# Reading a nanobody interface with the ribonuclease P protein

The target is the ribonuclease P protein component from Gammaproteobacteria.

Target sequence: MPTGGAGFGRCRRLLNPAEYRRVFEAPCRRSRDGLTVLARPNGLDRARLGLAVSKRQLKHAVARNRIKRLARESFRHHQAELVGWDVVVSARASAEQADNSLLRAAFARLWADVAERCKRS

Starting nanobody, numbered sequentially along its chain: QWQLVESGGGLVQAGGSLRLSCTASGFPFRNYFMGWYRQTAGNEREWVAFINGEDIDIYADSVKGRFTISRDNAKNTVYLQMNSLKPEDTAVYYCATLRRRGGRYYDYWGQGTPVTVSS

Backbone model:
Amino acid sequence: MPTGGAGFGRCRRLLNPAEYRRVFEAPCRRSRDGLTVLARPNGLDRARLGLAVSKRQLKHAVARNRIKRLARESFRHHQAELVGWDVVVSARASAEQADNSLLRAAFARLWADVAERCKRS
Amino acid sequence: QWQLVESGGGLVQAGGSLRLSCTASGFPFRNYFMGWYRQTAGNEREWVAFINGEDIDIYADSVKGRFTISRDNAKNTVYLQMNSLKPEDTAVYYCATLRRRGGRYYDYWGQGTPVTVSS
Repeated sequence: MPTGGAGFGRCRRLLNPAEYRRVFEAPCRRSRDGLTVLARPNGLDRARLGLAVSKRQLKHAVARNRIKRLARESFRHHQAELVGWDVVVSARASAEQADNSLLRAAFARLWADVAERCKRS
Repeated sequence: QWQLVESGGGLVQAGGSLRLSCTASGFPFRNYFMGWYRQTAGNEREWVAFINGEDIDIYADSVKGRFTISRDNAKNTVYLQMNSLKPEDTAVYYCATLRRRGGRYYDYWGQGTPVTVSS
């Protein structure tokens, strides 16, 4: 459910296979604390988020849903610094052990890494 | 040259399971993402799942929770485990990747393996 005021609530998602495929074929990859962000420039005036948090990598649905929720919220709060990037979030089982505060900090660092280190393509 | 060969299709009752395989040759398989698509008569091919060389996997909404894509780089093989099959899963299933030529990407397809799910 989109819930933002004018000018703030522009959360965007990758929706189709071509969008995901483009990120997968040549991503800038950053990882920490069991989270991985794959990023690729999109040439748009906005950021877009894809989630690849599968049952194969995280067996428990509660864990997958927690990671997805935190990713979406963190992305929403940091999307201004990610303008021009498509990012895909994945997680390994080790992320399941981290509390929400650690995961929020990890996401914030990962977004900054994309903005700061991936521009040199 | 490049070859993708699907196998494992067949006839199965609704609620059943099948495991499809796709064996690749002629290219550095571990460096390529792989996908599964499916096609019913008279319709365009529909994406089912992707997996990259780092085992990051993603699925179409219609198959999430029922299908699992995986790969074995030592065998140059990608799999699709299909559980809780429904009649609407009836289709020819294609293994696919992208081939890069001249700085552009082109879809490369296998021959397909038919799956029929009876009610």

All structures here are models, and every effect on binding is predicted from them rather than measured.

## 1. F33→R, D55→W and I58→D

Predicted binding after F33→R, D55→W and I58→D is far worse than that of the parent, the best design so far, which here is the starting nanobody.

In the parent, F33 in CDR1 rests against target R21. In CDR2, D55 forms a salt bridge with target R56, and I58 lies against target Y20 and F24. Putting charges at hydrophobic contacts and removing a paired acid could each hurt, but their effects cannot be separated here.

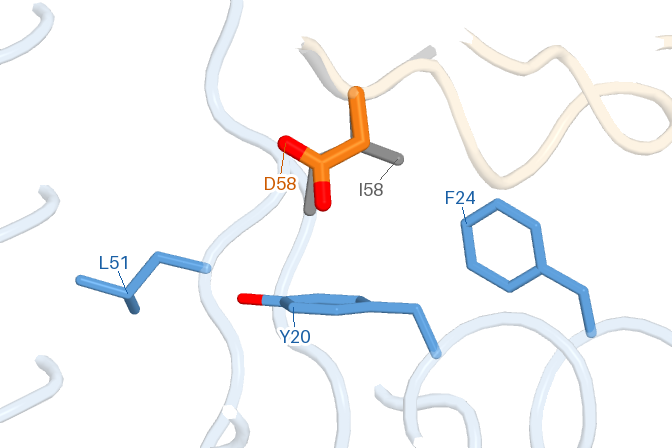
Binder I58→D overlaid on the parent's pose near target Y20, F24 and L51, with the old side chain gray, the new one orange and target residues blue. Dashes in these pictures mark polar contacts in a single prediction; the text counts only contacts that most of the models share.

## 2. D107→G

The sequence containing D107→G is predicted to bind the target much more loosely.

The parent's D107, in CDR3, makes a salt bridge with target R21. Glycine has no side chain to offer, and the variant cannot be placed reliably on the target. The lost charge pair is the likely cause, although a more flexible loop may contribute.

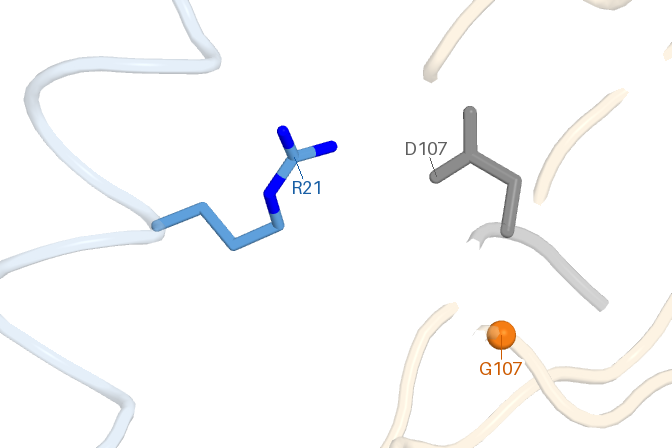
Binder D107→G beside target R21.

## 3. N52→F, I56→Q and D57→H

With N52→F, I56→Q and D57→H applied, binding is expected to be reduced.

The parent's N52 touches target F24, its I56 sits against target L38 and S90, and its D57 hydrogen-bonds to target S54 while lying along R56. A polar group beside the leucine, or the loss of an acid beside the arginine, could account for the decline.

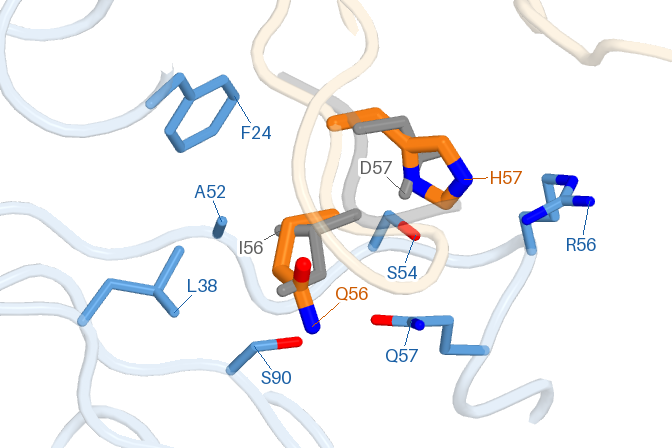
Binder I56→Q and D57→H overlaid on the parent's pose near target L38, S54, R56 and S90.

## 4. Y59→H

The predicted effect of Y59→H is to weaken binding.

Binder Y59, in CDR2, only grazes target S54, and the histidine's placement is uncertain. So marginal a contact does not explain the loss.

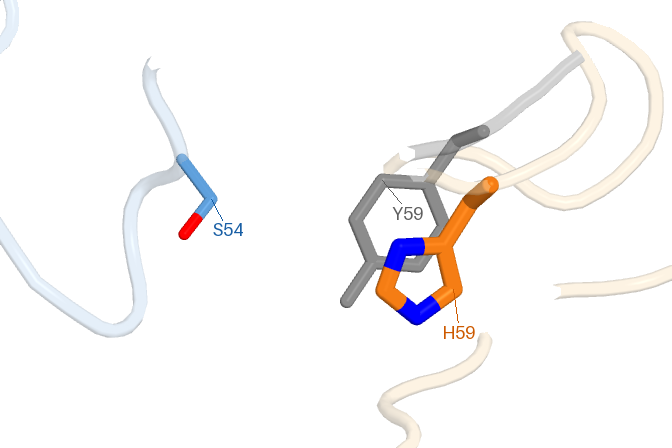
Binder Y59→H beside target S54.

## 5. I58→L

With I58→L, the computed affinity for the target falls.

Leucine matches isoleucine in size and hydrophobicity but branches one carbon farther from the backbone. The fit against target Y20 and F24 therefore seems to depend on shape, though no dependable model shows where leucine goes.

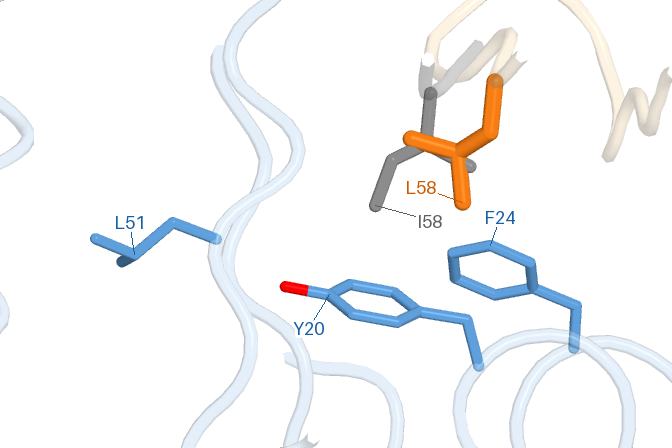
Binder I58→L with target Y20, F24 and L51.

## 6. D55→H, I56→L and I58→R

For the variant with D55→H, I56→L and I58→R, predicted binding deteriorates sharply.

Histidine gives up the salt bridge to target R56, leucine reshapes the contact with target L38, and arginine brings a charge to the position facing target Y20 and F24. Any of these could contribute.

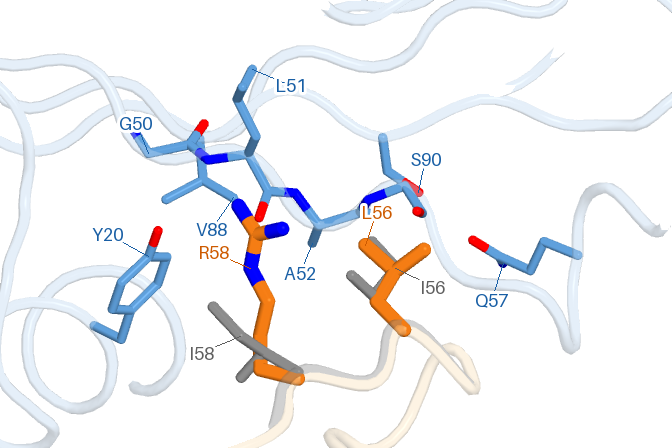
Binder I56→L and I58→R superimposed on the parent's pose near target Y20, L51, A52 and S90.

## 7. I56→F

Modelled binding after I56→F is far worse than the parent's.

Phenylalanine keeps the position hydrophobic, but its broad, rigid ring may not fit where isoleucine meets target L38 and S90. Crowding remains an inference, because the variant's pose is unreliable.

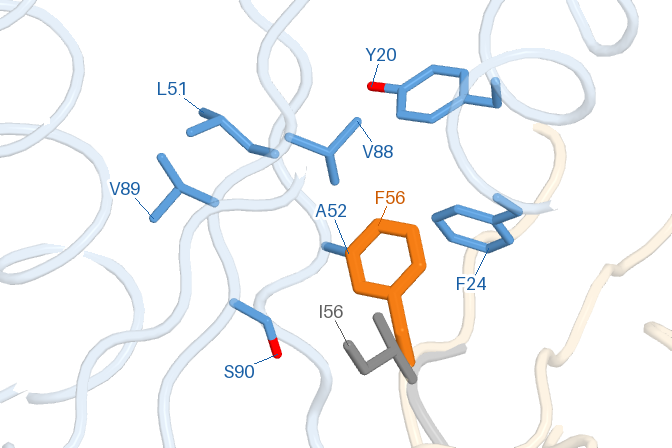
Binder I56→F superimposed on the parent's pose near target Y20, F24, A52 and S90.

## 8. F33→M, D55→F and D57→E

The sequence containing F33→M, D55→F and D57→E is expected to bind far more loosely.

The binder loses both the ring against target R21 and the acid paired with target R56. Glutamate preserves the charge at binder position 57, but its extra length could disturb the hydrogen bond to target S54. No single edit can be blamed.

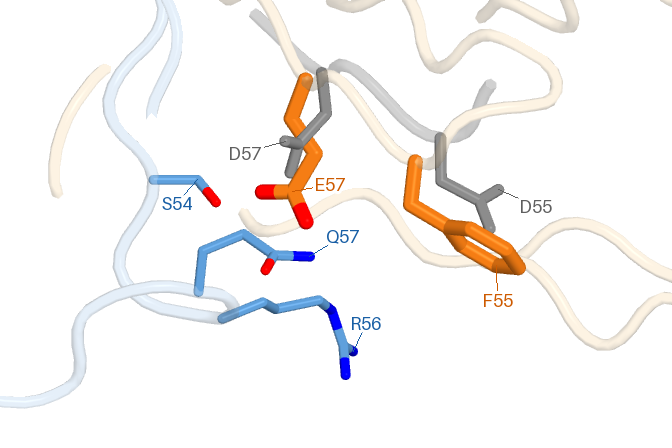
Binder D57→E and D55→F with target S54, R56 and Q57.

## 9. I56→V

With I56→V applied, predicted binding is greatly reduced.

Valine keeps isoleucine's branching but is one carbon smaller, so it may fall short of target L38 and S90. Since the larger phenylalanine also fares badly, this site appears to need a closely matched side chain.

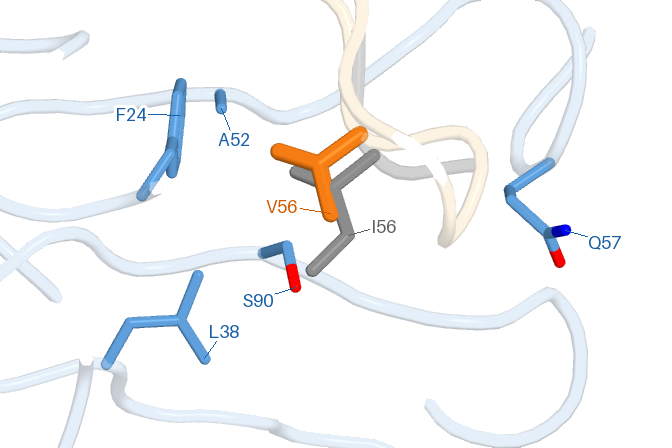
Binder I56→V among target F24, L38, A52 and S90.

## 10. F33→P, N52→G and E54→L

Together, F33→P, N52→G and E54→L weaken computed binding severely.

Leucine cannot reproduce the salt bridge from binder E54 to target R29. Proline and glycine replace side chains that touch target R21 and F24, respectively, and both can alter loop conformation. The damage may involve the backbone as well as the contacts.

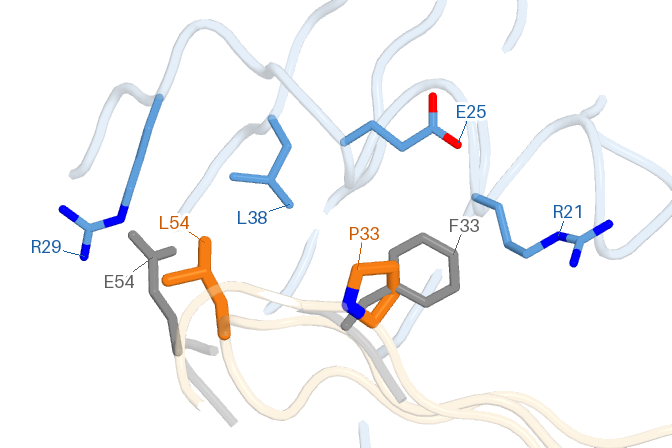
Binder E54→L and F33→P with target R21, E25, R29 and L38.

## 11. D57→R

With D57→R, predicted affinity falls steeply.

The parent's aspartate hydrogen-bonds to target S54 and lies against target R56. Arginine would put a bulky positive group beside another, so repulsion is a reasonable explanation, although the new contacts are uncertain.

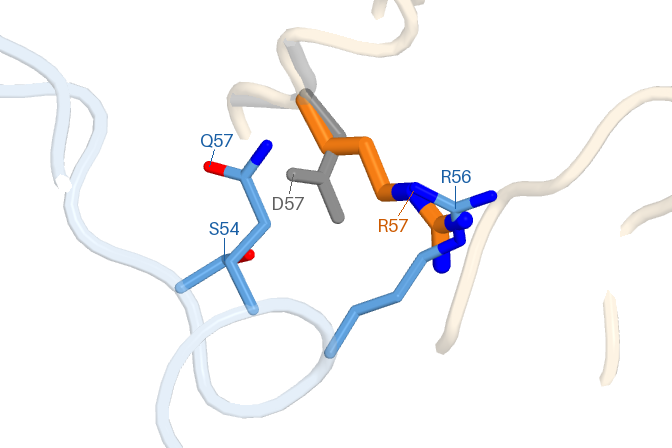
Binder D57→R overlaid on the parent's pose near target S54, R56 and Q57.

## 12. F33→Y

For the F33→Y variant, modelled binding deteriorates.

Tyrosine retains the ring that meets target R21 and adds only a hydroxyl. That group may lack room or a hydrogen-bonding partner, but without a trustworthy pose the cause stays open.

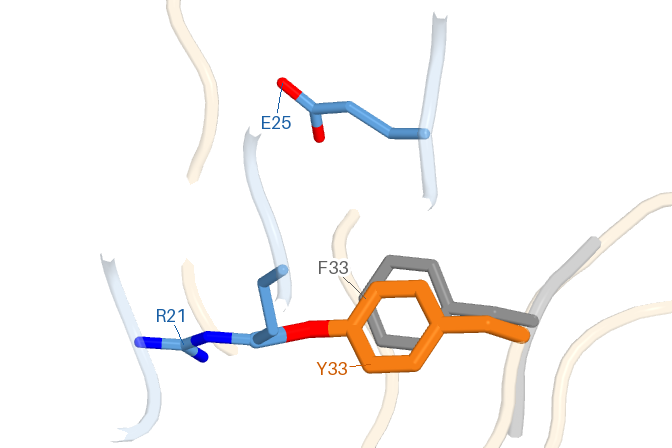
Binder F33→Y beside target R21 and E25.

## 13. N52→Y, E54→D and D57→Q

Predicted binding after N52→Y, E54→D and D57→Q is better than the parent's. This variant replaces the starting nanobody as the parent, with all three edits carried forward.

Binder Y52 keeps the contact with target F24 and extends to P27 and L38, a nonpolar patch suited to a ring. The shorter binder D54 gives up the salt bridge with target R29 and makes a backbone hydrogen bond to target R56. Binder Q57 still hydrogen-bonds to target S54 but no longer leans on R56.

Unedited residues adjust too. Binder D55 exchanges target R56 for salt bridges with target R29 and R92, binder F33 gains contact with target F24, and binder Y37 loses its hydrogen bond to target R21. Broader packing and rearranged charge pairs may explain the gain, which belongs to the edits as a set.

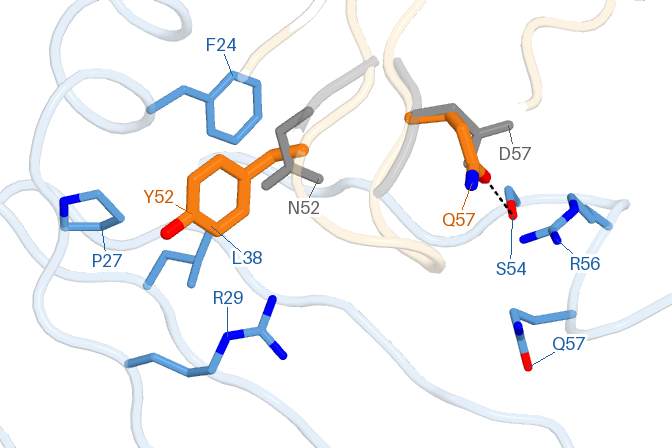
Binder D57→Q and N52→Y with target F24, P27, L38, S54 and R56.

## 14. F50→I, D55→V and L98→Q

The sequence containing F50→I, D55→V and L98→Q is predicted to bind much more loosely than the new parent.

The parent's F50, in CDR2, spans target P17, R21 and F24, while its L98, in CDR3, rests on target R21 and E25. The edits shrink the former, make the latter polar and remove the acid paired with target R29 and R92. Each is a plausible cost.

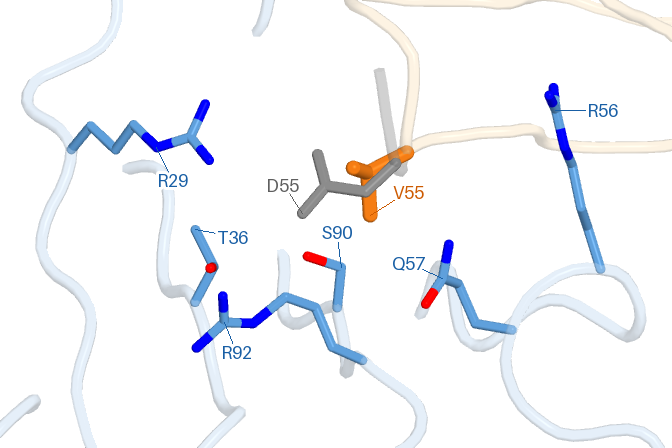
Binder D55→V near target R29, R56, S90 and R92.

## 15. Y52→F, I56→Y and I58→V

With Y52→F, I56→Y and I58→V applied, binding is expected to be strongly reduced.

The parent's I56 nestles against target F24, L38 and S90, and a tyrosine there recalls the unfavorable I56→F. However, the binder also loses a hydroxyl at 52 and some bulk against target Y20 and F24 at 58, so position 56 may not be solely responsible.

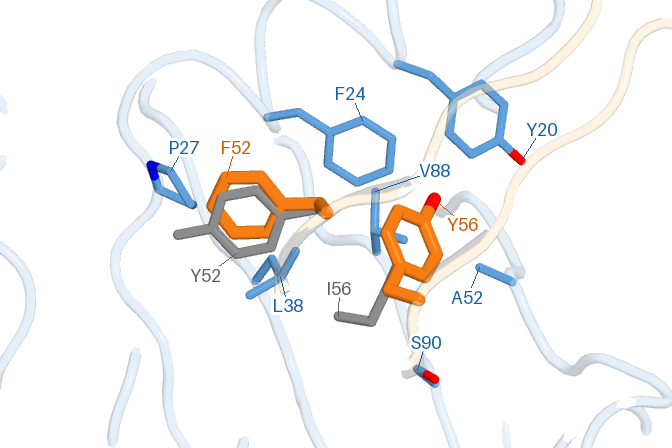
Binder I56→Y and Y52→F superimposed on the parent's pose near target F24, P27, L38 and S90.

## 16. Q57→D

The predicted effect of Q57→D is to strengthen binding greatly, and the edit is kept.

Both side chains hydrogen-bond to target S54, but aspartate also lies against target R56 and forms a salt bridge with it. Binder T68, in the framework, regains contact with that arginine too. Alongside D57→R, this single edit suggests that negative charge matters here, and that variant 13 improves despite its glutamine.

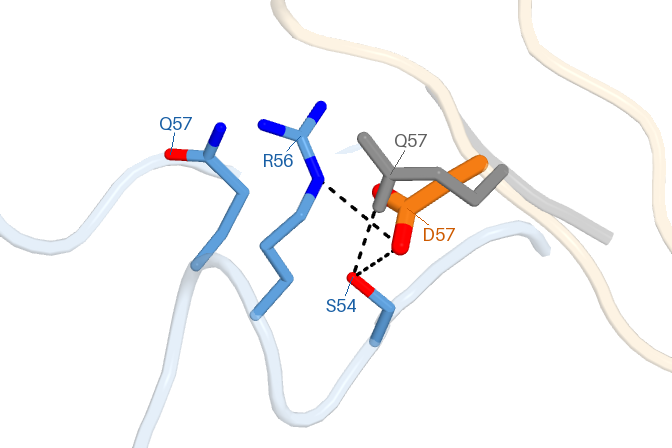
Binder Q57→D with target S54, R56 and Q57.

## What the predictions favor

The best design overall is variant 16: QWQLVESGGGLVQAGGSLRLSCTASGFPFRNYFMGWYRQTAGNEREWVAFIYGDDIDIYADSVKGRFTISRDNAKNTVYLQMNSLKPEDTAVYYCATLRRRGGRYYDYWGQGTPVTVSS

It differs from the start only by N52→Y and E54→D, whose separate contributions are unknown. Its predicted binding is far better than the start's, and its interface is modelled with moderate confidence.

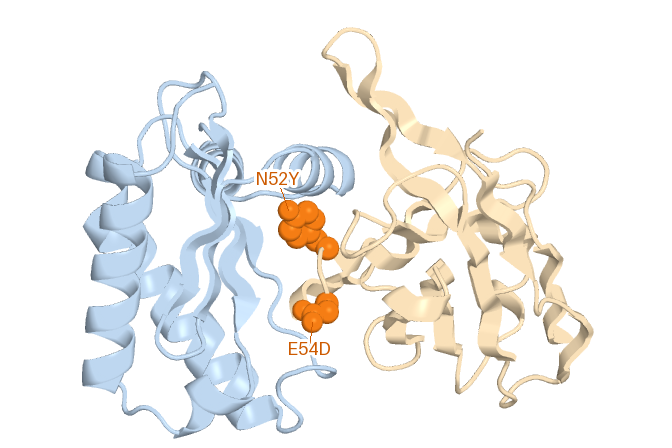
The whole final complex, with the target pale blue, the binder pale orange and the side chains from N52→Y and E54→D as orange spheres.

The predictions favor closely fitted packing around target F24, supplied by aromatic binder residues F33, F50 and Y52 together with I56 and I58. Binder W47 extends this surface to target P17, and binder L98 and Y105 extend it to target E25.

They also favor acids facing the target's arginines: binder D55 for R29 and R92, binder D57 for R56, and binder D107 for R21. Binder D54 adds a backbone hydrogen bond to target R56.

In the binder, the clearest things to avoid are losing the acid at 57 or 107 and changing side-chain size at 56. Even I58→L, F33→Y and the peripheral Y59→H lower predicted binding, so chemical similarity is no guarantee of a good fit on this surface.